Scientist: The target is a rhodanese domain-containing protein from Bruchini, the seed beetles, and this may be just one domain of it: MQFSGWWLNTKQHQNMVFDRITYHEMKQLIDKMPANTTIIDVREHQEVRQTGVIGSSVNIPLSELKNALKKMNDKAFHKKYGVEKPAVTDHIIFYCLKEDRAERGADIVQSFGYKNIKIFEGGFELWEENEKN

Our starting point is an 82-residue minibinder: LYYILLYLLLEFYYYIERYGPGTVTKSERRRLRDYYDDFRAIANASGELDYYASDEIYFILAELYIIIDDLDDEDEDDDDDD

Here is the predicted structure of the unmutated complex.
């Protein structure tokens, strides 16, 4: 199963160690949003225009993460995204439509020094499915 | 032109996926960046990207941007600012 996935075989990040949170944990998080927690939706802006975000999530597309979390100062970040830039010690939860972009985003942001990263398992697709029932 | 640029970007992505980002020469990276920038400008002006709401396409475009940006950062080590 290596014919098309060279980066999967050479990347030491393939053993993704990011903790996951479940739908029920996400629902509790949205209800009792801690001050030092940021939920980042890494879907493209056009995806979010169609569906909105989960709760108080901030939409930062995967391609913008480096500029947003490494290059921007706090003032520029707040001006663009409407929330405070997370400190490297803050908790960050990533999600996308499924999981691939969120896992990639977590890996990128970890390299910037962020220490407390989790991924919402199943992403917006799982959220939407569970909200119907 | 939009669809031609999209196909070129997809071809670059699958080439890089198969052979690795280290096989991208500095010249090829600049060409890839030019194609990407032209594509995004046309897509933004036309709304055509909304028309292609595929999870795979969004992932590929984001990865191409990241690859280009990472390679550009490697070259900035020879910055000669005064």
């Amino acid at each position: 199963m290596q014919f098309s996935g060279w980066w999967l075989n050479t990347k030491q990040h393939q053993n993704m160690v990011f903790d996951r949170i479940t739908y029920h944990e996400m629902k509790q998080l949205i209800d009792k949003m801690p001050a030092n927690t940021t939920i980042i939706d890494v879907r493209e802006h056009q995806e979010v225009r169609q569906t909105g975000v989960i709760g108080s999530s901030v939409n930062i597309p995967l391609s913008e993460l480096k500029n947003a979390l490494k290059k921007m100062n706090d003032k520029a970040f707040h001006k663009k995204y409407g929330v405070e830039k997370p400190a490297v010690t803050d908790h960050i939860i990533f999600y996308c439509l499924k999981e691939d972009r969120a896992e990639r985003g977590a890996d990128i942001v970890q390299s910037f020094g962020y220490k407390n990263i989790k991924i919402f398992e199943g992403g917006f697709e799982l959220w939407e499915e569970n909200e119907k029932n | 032109l939009y669809y031609i640029l999209l196909y070129l970007l997809l071809e670059f992505y699958y080439y890089i996926e198969r052979y690795g980002p280290g096989t991208v020469t500095k010249s090829e990276r600049r060409r890839l960046r030019d194609y990407y920038d032209d594509f995004r400008a046309i897509a933004n002006a036309s709304g055509e990207l909304d028309y292609y709401a595929s999870d795979e396409i969004y992932f590929i475009l984001a990865e191409l941007y990241i690859i280009i940006d990472d390679l550009d950062d490697e070259d900035e080590d020879d910055d000669d600012d005064d």

Where does it sit?

Colleague: On a largely helical, highly charged face. The target's Glu44, Gln46 and Arg49 line one part, Leu62, Arg101 and Arg104 lie nearby, and Lys66 flanks them. All structures and changes in binding here are computed, not measured.

Scientist: In the binder's third helix, Asp55 pairs with the target's Arg101, Phe59 rests against its Asp100 and Arg101, and Ile66 against its Leu62. How do Asp55Thr, Phe59Tyr and Ile66Leu together look for binding?

Colleague: Poor; predicted binding deteriorates, and the variant has no reliable placement. Threonine gives up a charge that suits arginine, but any of the three could be responsible.

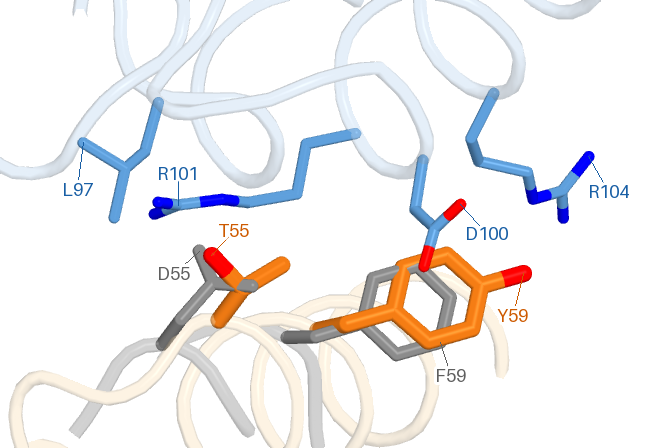
Phe59Tyr and Asp55Thr near Leu97, Asp100, Arg101 and Arg104, with old side chains gray, new ones orange and target residues blue. In every panel, a dashed line is a polar contact in that particular model; the description keeps to bonds found in a majority of the models.

Scientist: Tyr19 has no steady contact, Leu49 grazes the target's Gln46, and Tyr58 lies against its Glu44, Gln46 and Glu47. Before I order Tyr19Asn, Leu49Glu and Tyr58Arg together, do they hurt?

Colleague: Yes, modelled binding suffers. Arginine might seem suited to those glutamates, but no dependable pose emerges to check that.

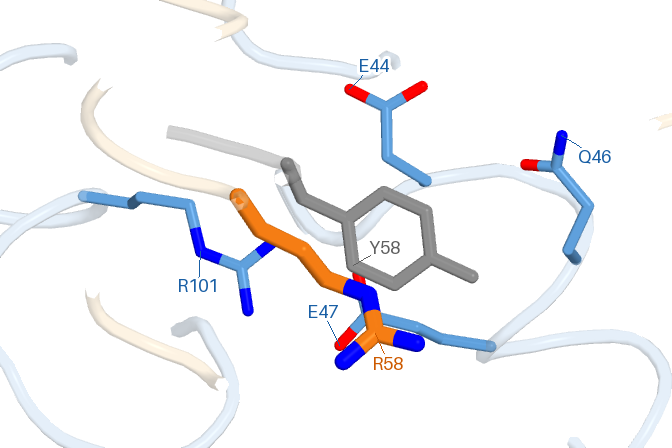
Tyr58Arg beside the target's Glu44, Gln46, Glu47 and Arg101.

Scientist: Glu17, in the first helix, touches the target's Trp6. Sort Glu17Thr with Asp55Glu and Tyr58Gln: stronger binder, weaker, or no change?

Colleague: Weaker, by prediction, with the docking uncertain. Glutamate keeps the charge at 55, but its extra length or either other mutation may spoil the fit.

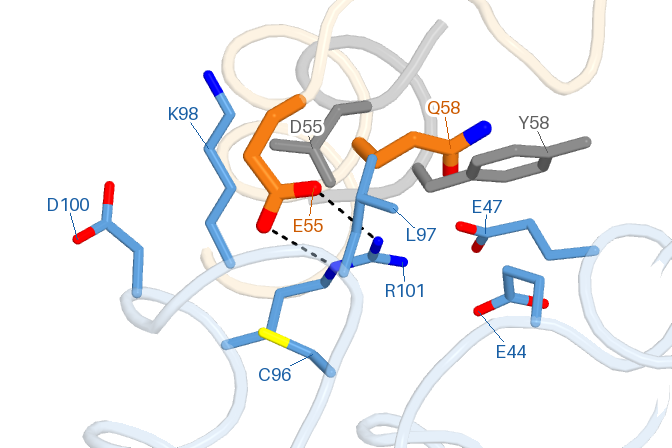
Asp55Glu and Tyr58Gln near the target's Glu44, Glu47, Leu97 and Arg101.

Scientist: Asp73 forms a salt bridge with the target's Lys66. Good or bad: Asp55Arg, Tyr58Met and Asp73His?

Colleague: Very bad in the model, which cannot settle on a pose. Two acids that faced positive residues are gone, and Arg55 could repel the target's Arg101.

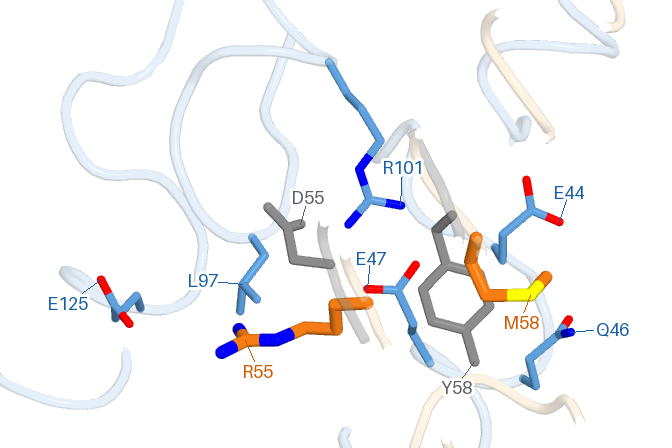
Asp55Arg and Tyr58Met, laid onto the earlier design's pose, near the target's Glu44, Glu47 and Arg101.

Scientist: Asp38 makes no lasting contact, while Ala62, like Ile66, meets the target's Leu62. How do Asp38Leu, Ala62Ser and Ile66Val look?

Colleague: Very poor; computed binding falls sharply and the placement is doubtful. A hydroxyl and a shorter side chain may weaken the greasy contact with that leucine.

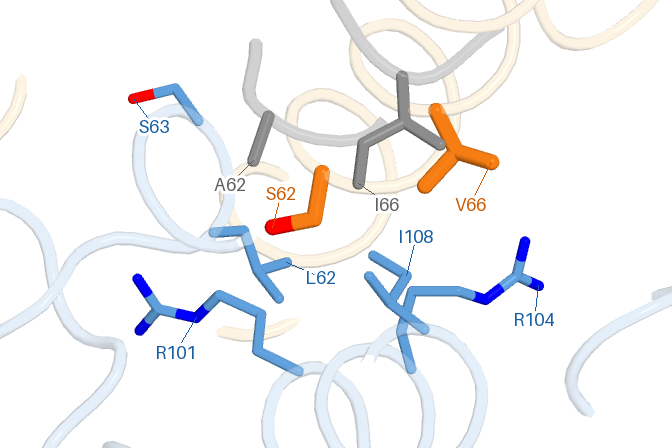
Ile66Val and Ala62Ser near the target's Leu62, Arg104 and Ile108.

Scientist: Does Ile66Asp alone, at that same leucine, hurt?

Colleague: Yes, predicted binding suffers greatly, leaving no trustworthy pose. Burying a charge against a hydrocarbon side chain is probably costly.

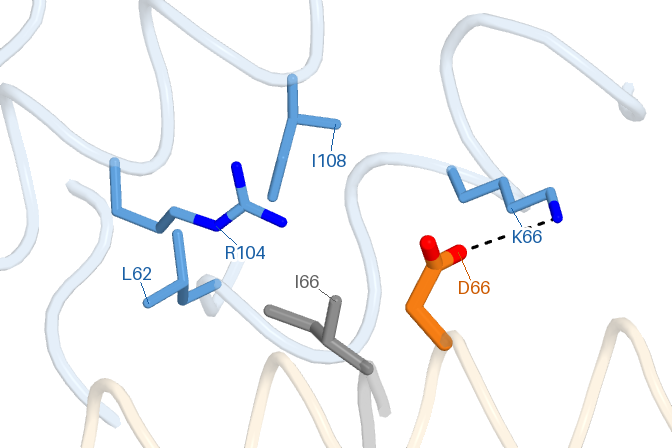
Ile66Asp among the target's Leu62, Lys66, Arg104 and Ile108.

Scientist: And which bin for Ile66Val by itself?

Colleague: Weaker binder, as modelled, again without a secure pose. Valine is just one carbon smaller, so the fit seems exacting. The earlier trio fared worse still, suggesting Asp38Leu or Ala62Ser adds a cost.

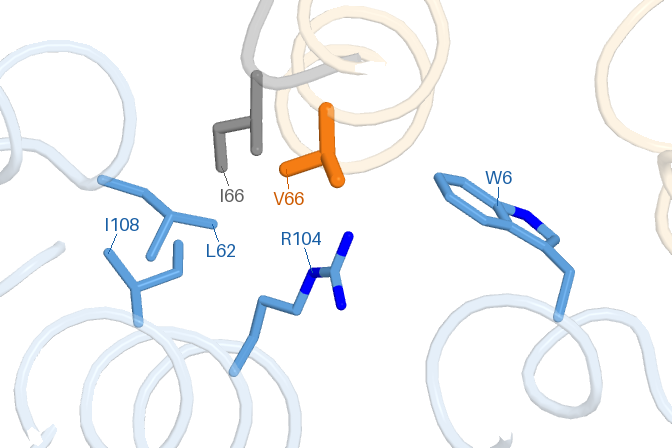
Ile66Val near the target's Trp6, Leu62, Arg104 and Ile108.

Scientist: Asp70 also pairs with the target's Lys66. Good or bad: Asp70Pro, with Tyr58Met and Phe59Trp at the aromatic contacts?

Colleague: Very bad, computationally, with no clear docking. Proline removes a charge and tends to break helices, and tryptophan may crowd its neighbors. The starting design remains the best so far.

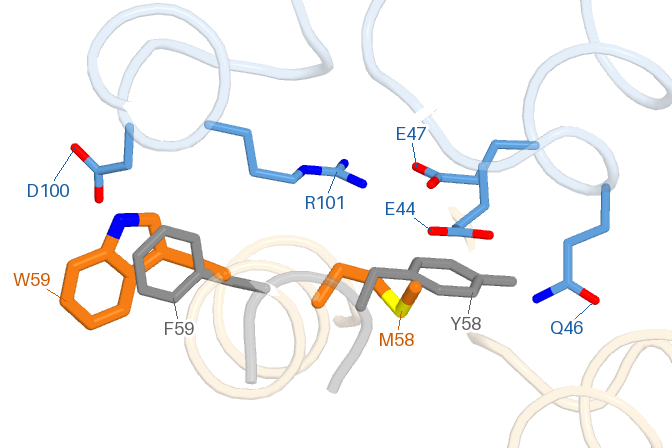
Phe59Trp and Tyr58Met near the target's Glu44, Glu47, Asp100 and Arg101.

Scientist: Ile60, in the third helix, has no steady target contact. How does Ile60Arg look?

Colleague: Very promising: predicted binding improves greatly, making this the best design so far. Arg60 has no steady contact either, but the pose shifts. In the second helix, Tyr36 now hydrogen-bonds to the target's Ser63, and Arg40 gains a salt bridge to its Glu64. The contacts don't explain how Arg60 brings this about.

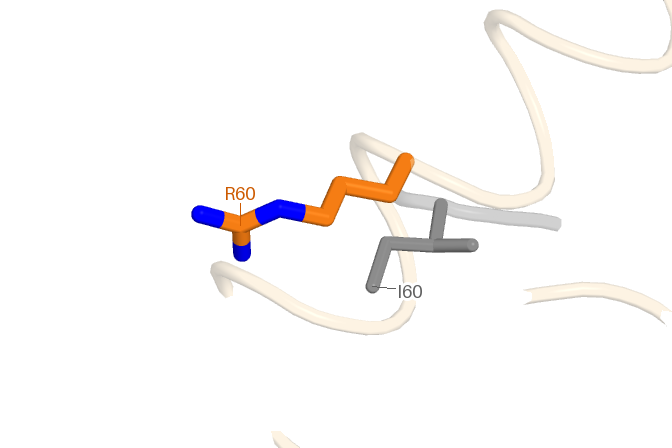
Ile60Arg, with no target residue close enough to be drawn.

Scientist: On that design, loop residues Gly47, Glu48 and Leu49 brush the target's Gln50, and Gly47 also its Arg49. Do Gly47Asp, Glu48Asp and Leu49Pro hurt?

Colleague: No, they are predicted to help, and all three carry forward. Asp47 pairs with the target's Arg49, while Asp48 and Pro49 make no steady contact. Binder Asn44 loses a hydrogen bond to Arg49, but new ones involving backbone link Ala43 and Asn44 to the target's Gln46, and Ser46 to its Arg49. Charge pairing and a stiffer loop could both contribute.

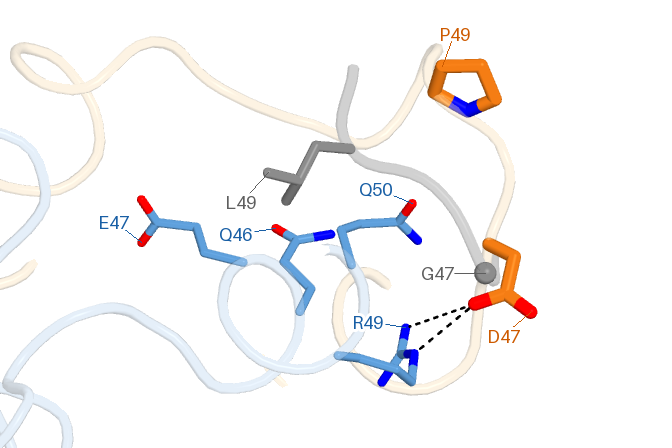
Gly47Asp and Leu49Pro beside the target's Gln46, Arg49 and Gln50.

Scientist: Now Glu17 skims the target's Gln2 and Trp6, Arg40 bridges its Glu44 and Glu64, and Phe59 touches its Leu62, Asp100, Arg101 and Arg104. Which bin for Glu17Ile, Arg40Met and Phe59Val?

Colleague: A much weaker predicted binder. Ile17 leans on Trp6, but Met40 touches Glu44 without any salt bridge, and Val59 no longer reaches Leu62 or Arg104. Lost charge and bulk probably both matter.

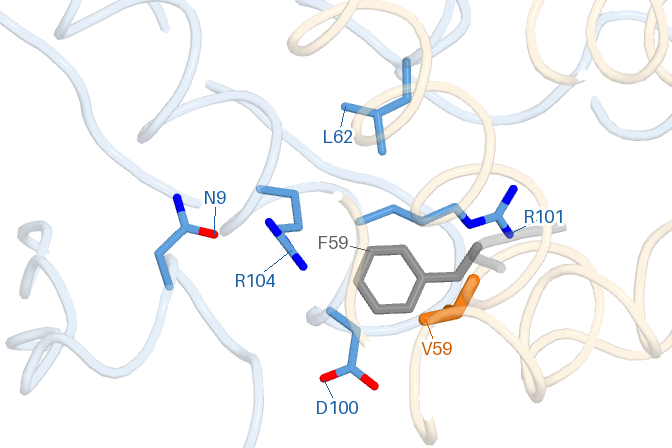
Phe59Val near the target's Leu62, Asp100, Arg101 and Arg104.

Scientist: In the loop, Ser46 bonds through backbone to the target's Arg49, and Tyr52 lies against its Gln46 and Gln50. Good or bad: Ser46Glu and Tyr52Arg, with Arg40Leu?

Colleague: Very bad, the predictions say. Leu40 hardly reaches the target's Glu44, Glu46 loses the backbone bond, and Arg52 keeps only Gln50. Losing Arg40's salt bridges is again a suspect, though not isolated.

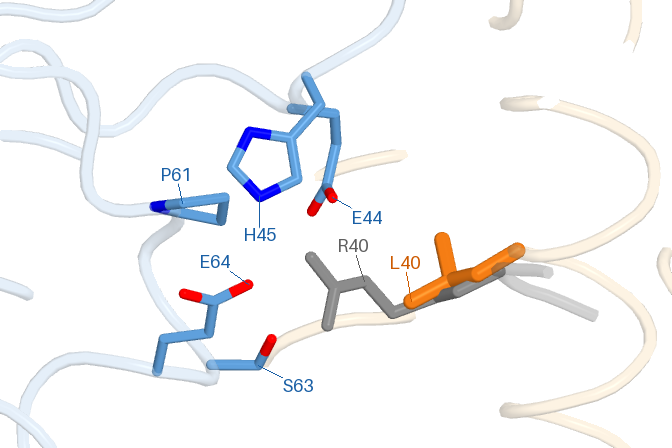
Arg40Leu near the target's Glu44, His45 and Glu64.

Scientist: Leu32 and Ala45, in the second helix, lack steady contacts. Tyr58 sits against the target's Glu44, Glu47 and Arg101, and hydrogen-bonds to its Gln46. How do Leu32Ile, Ala45Gly and Tyr58Leu look?

Colleague: Promising: computed binding improves, so this becomes the best design so far. Leu58 keeps the packing without the hydrogen bond, Gly45 grazes the target's Arg49, and Ile32 stays clear. Binder Arg40 now nestles against the target's Glu44, and Asn44 engages its Glu44 and His45. Smaller side chains may let the second helix settle closer, but the credit is shared.

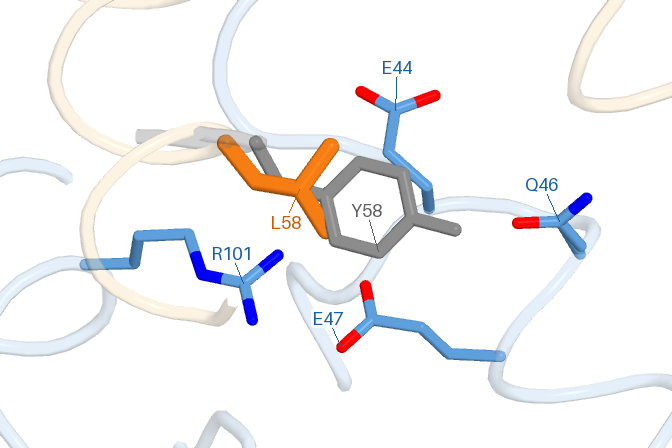
Tyr58Leu beside the target's Glu44, Gln46, Glu47 and Arg101.

Scientist: Glu17 only just reaches the target's Trp6 here. Before Glu17Arg goes on the order sheet, does it hurt?

Colleague: No, it's essentially neutral in the model, and isn't kept. Arg17 rests on the target's Trp7, but this edge of the interface seems to contribute little.

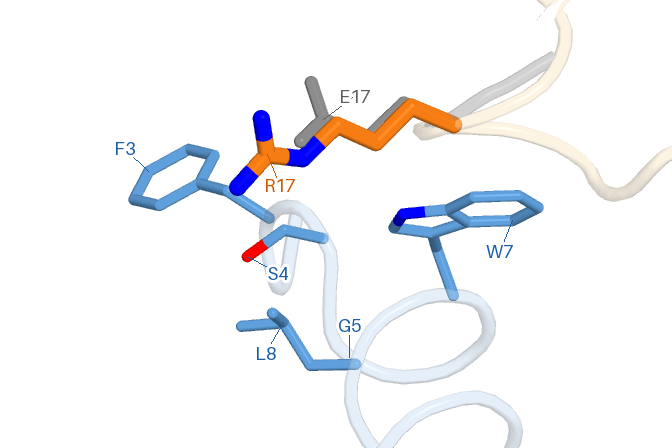
Glu17Arg near the target's Phe3, Ser4 and Trp7.

Scientist: Its neighbor Arg18 has no stable contact. Which bin for Arg18Phe?

Colleague: No predicted change. The ring merely brushes the target's Ser4, probably burying too little to matter.

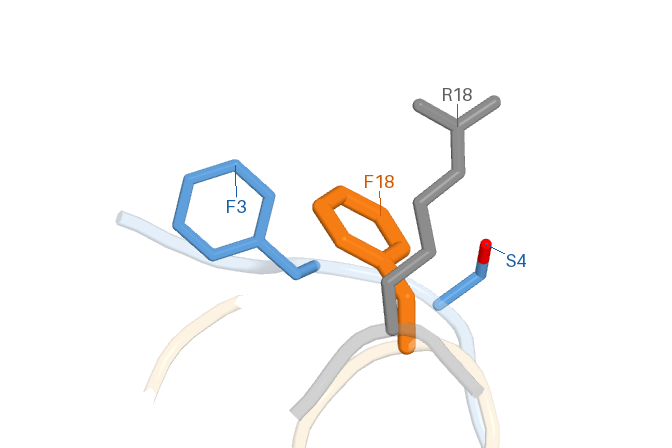
Arg18Phe near the target's Phe3 and Ser4.

Scientist: Good or bad, then: Arg18Tyr?

Colleague: Neither, as computed. Tyrosine finds no lasting partner, so Arg18 stays.

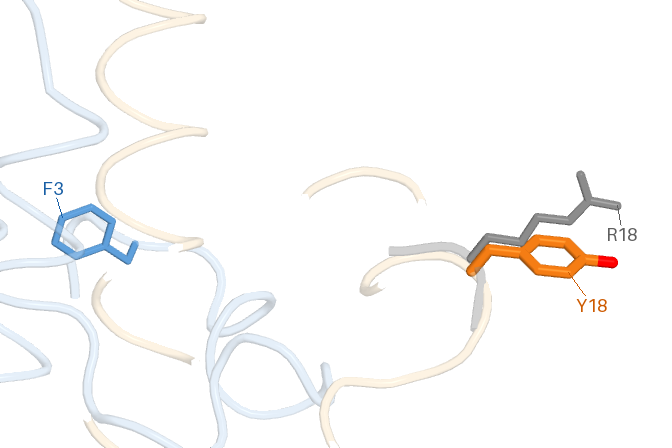
Arg18Tyr near the target's Phe3.

Scientist: Ser46 now has backbone bonds to the target's Gln46 and Arg49, while Tyr52 and Phe59 keep their packing. How do Ser46Gln, Tyr52Ser and Phe59Asn look?

Colleague: Very poor; expected binding drops steeply. Position 46 keeps only the Arg49 bond, and Ser52 scarcely touches the target. Asn59 hydrogen-bonds to the target's Asp100 and Arg101 but loses its Leu62 and Arg104. Those bonds apparently cannot make up for the lost packing.

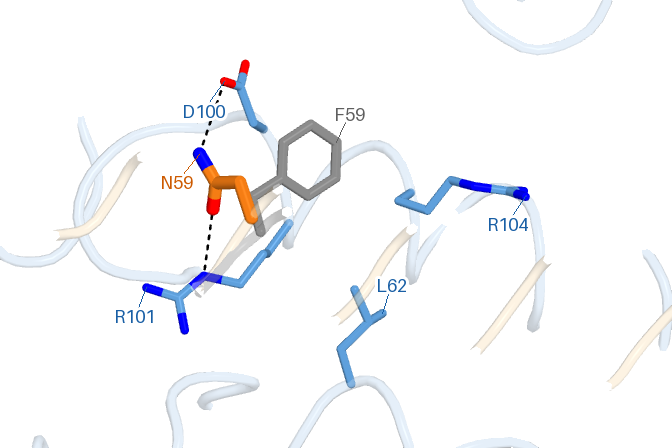
Phe59Asn among the target's Leu62, Asp100, Arg101 and Arg104.

Scientist: Phe59, Ala62 and Ile66 all meet the target's Leu62, and Ile66 also its Ile108. Do Phe59Tyr, Ala62Asp and Ile66Phe hurt?

Colleague: Yes, modelled binding suffers badly, and no convincing pose remains. A charge and added bulk probably disrupt this snug hydrophobic patch.

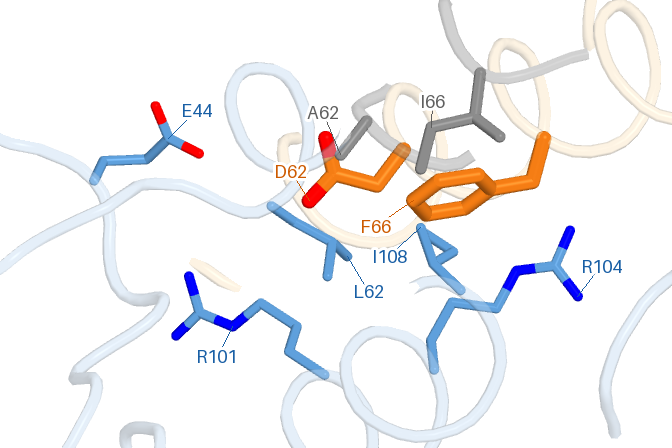
Ile66Phe and Ala62Asp near the target's Leu62, Arg104 and Ile108.

Scientist: Tyr52 lies against the target's Gln46 and Gln50. Which bin for Tyr52Leu?

Colleague: No change is predicted, so tyrosine stays. Leucine retains the Gln46 contact, suggesting that the ring and its reach to Gln50 are dispensable.

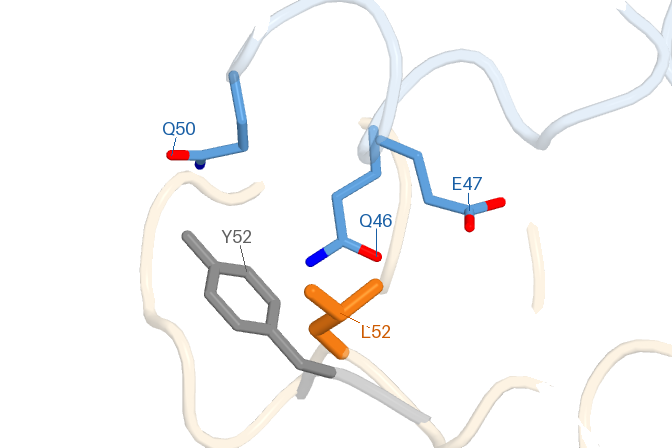
Tyr52Leu beside the target's Gln46, Glu47 and Gln50.

Scientist: Which design is best overall?

Colleague: The one carrying Leu32Ile, Ala45Gly, Gly47Asp, Glu48Asp, Leu49Pro, Tyr58Leu and Ile60Arg. It is predicted to bind far better than the start, with a confidently modelled interface: LYYILLYLLLEFYYYIERYGPGTVTKSERRRIRDYYDDFRAIANGSDDPDYYASDEILFRLAELYIIIDDLDDEDEDDDDDD

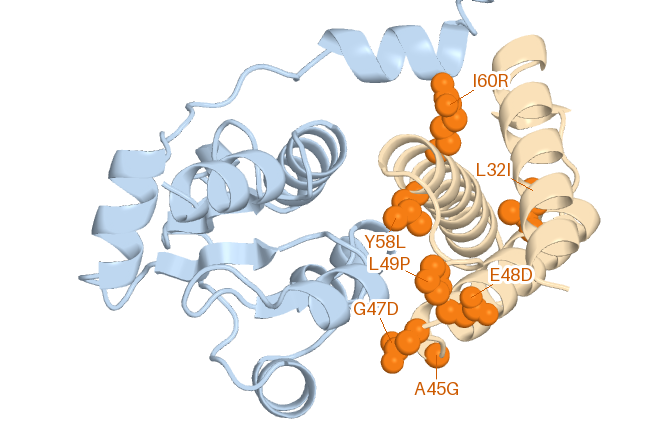
The final complex, with the target pale blue, the binder pale orange and side chains that differ from the start as orange spheres.

Scientist: What does this target want from a binder?

Colleague: The predictions favor a close hydrophobic fit around its Leu62, supplied by Phe59, Ala62 and Ile66, with Leu58 alongside. Around that, they favor matched charges: binder Arg40 for the target's Glu44 and Glu64, Asp47 for its Arg49, Asp55 and Glu63 for its Arg101 and Arg104, and Asp69, Asp70 and Asp73 for its Lys66. Tyr36 and the backbone around binder positions 43 to 46 add hydrogen bonds, and Arg60 helps indirectly.

The substitutions tried singly at 17, 18 and 52 make little predicted difference. Avoid shrinking or charging Ile66. Replacing Phe59 or removing salt bridges also looks unwise, though that evidence comes only from combined mutations.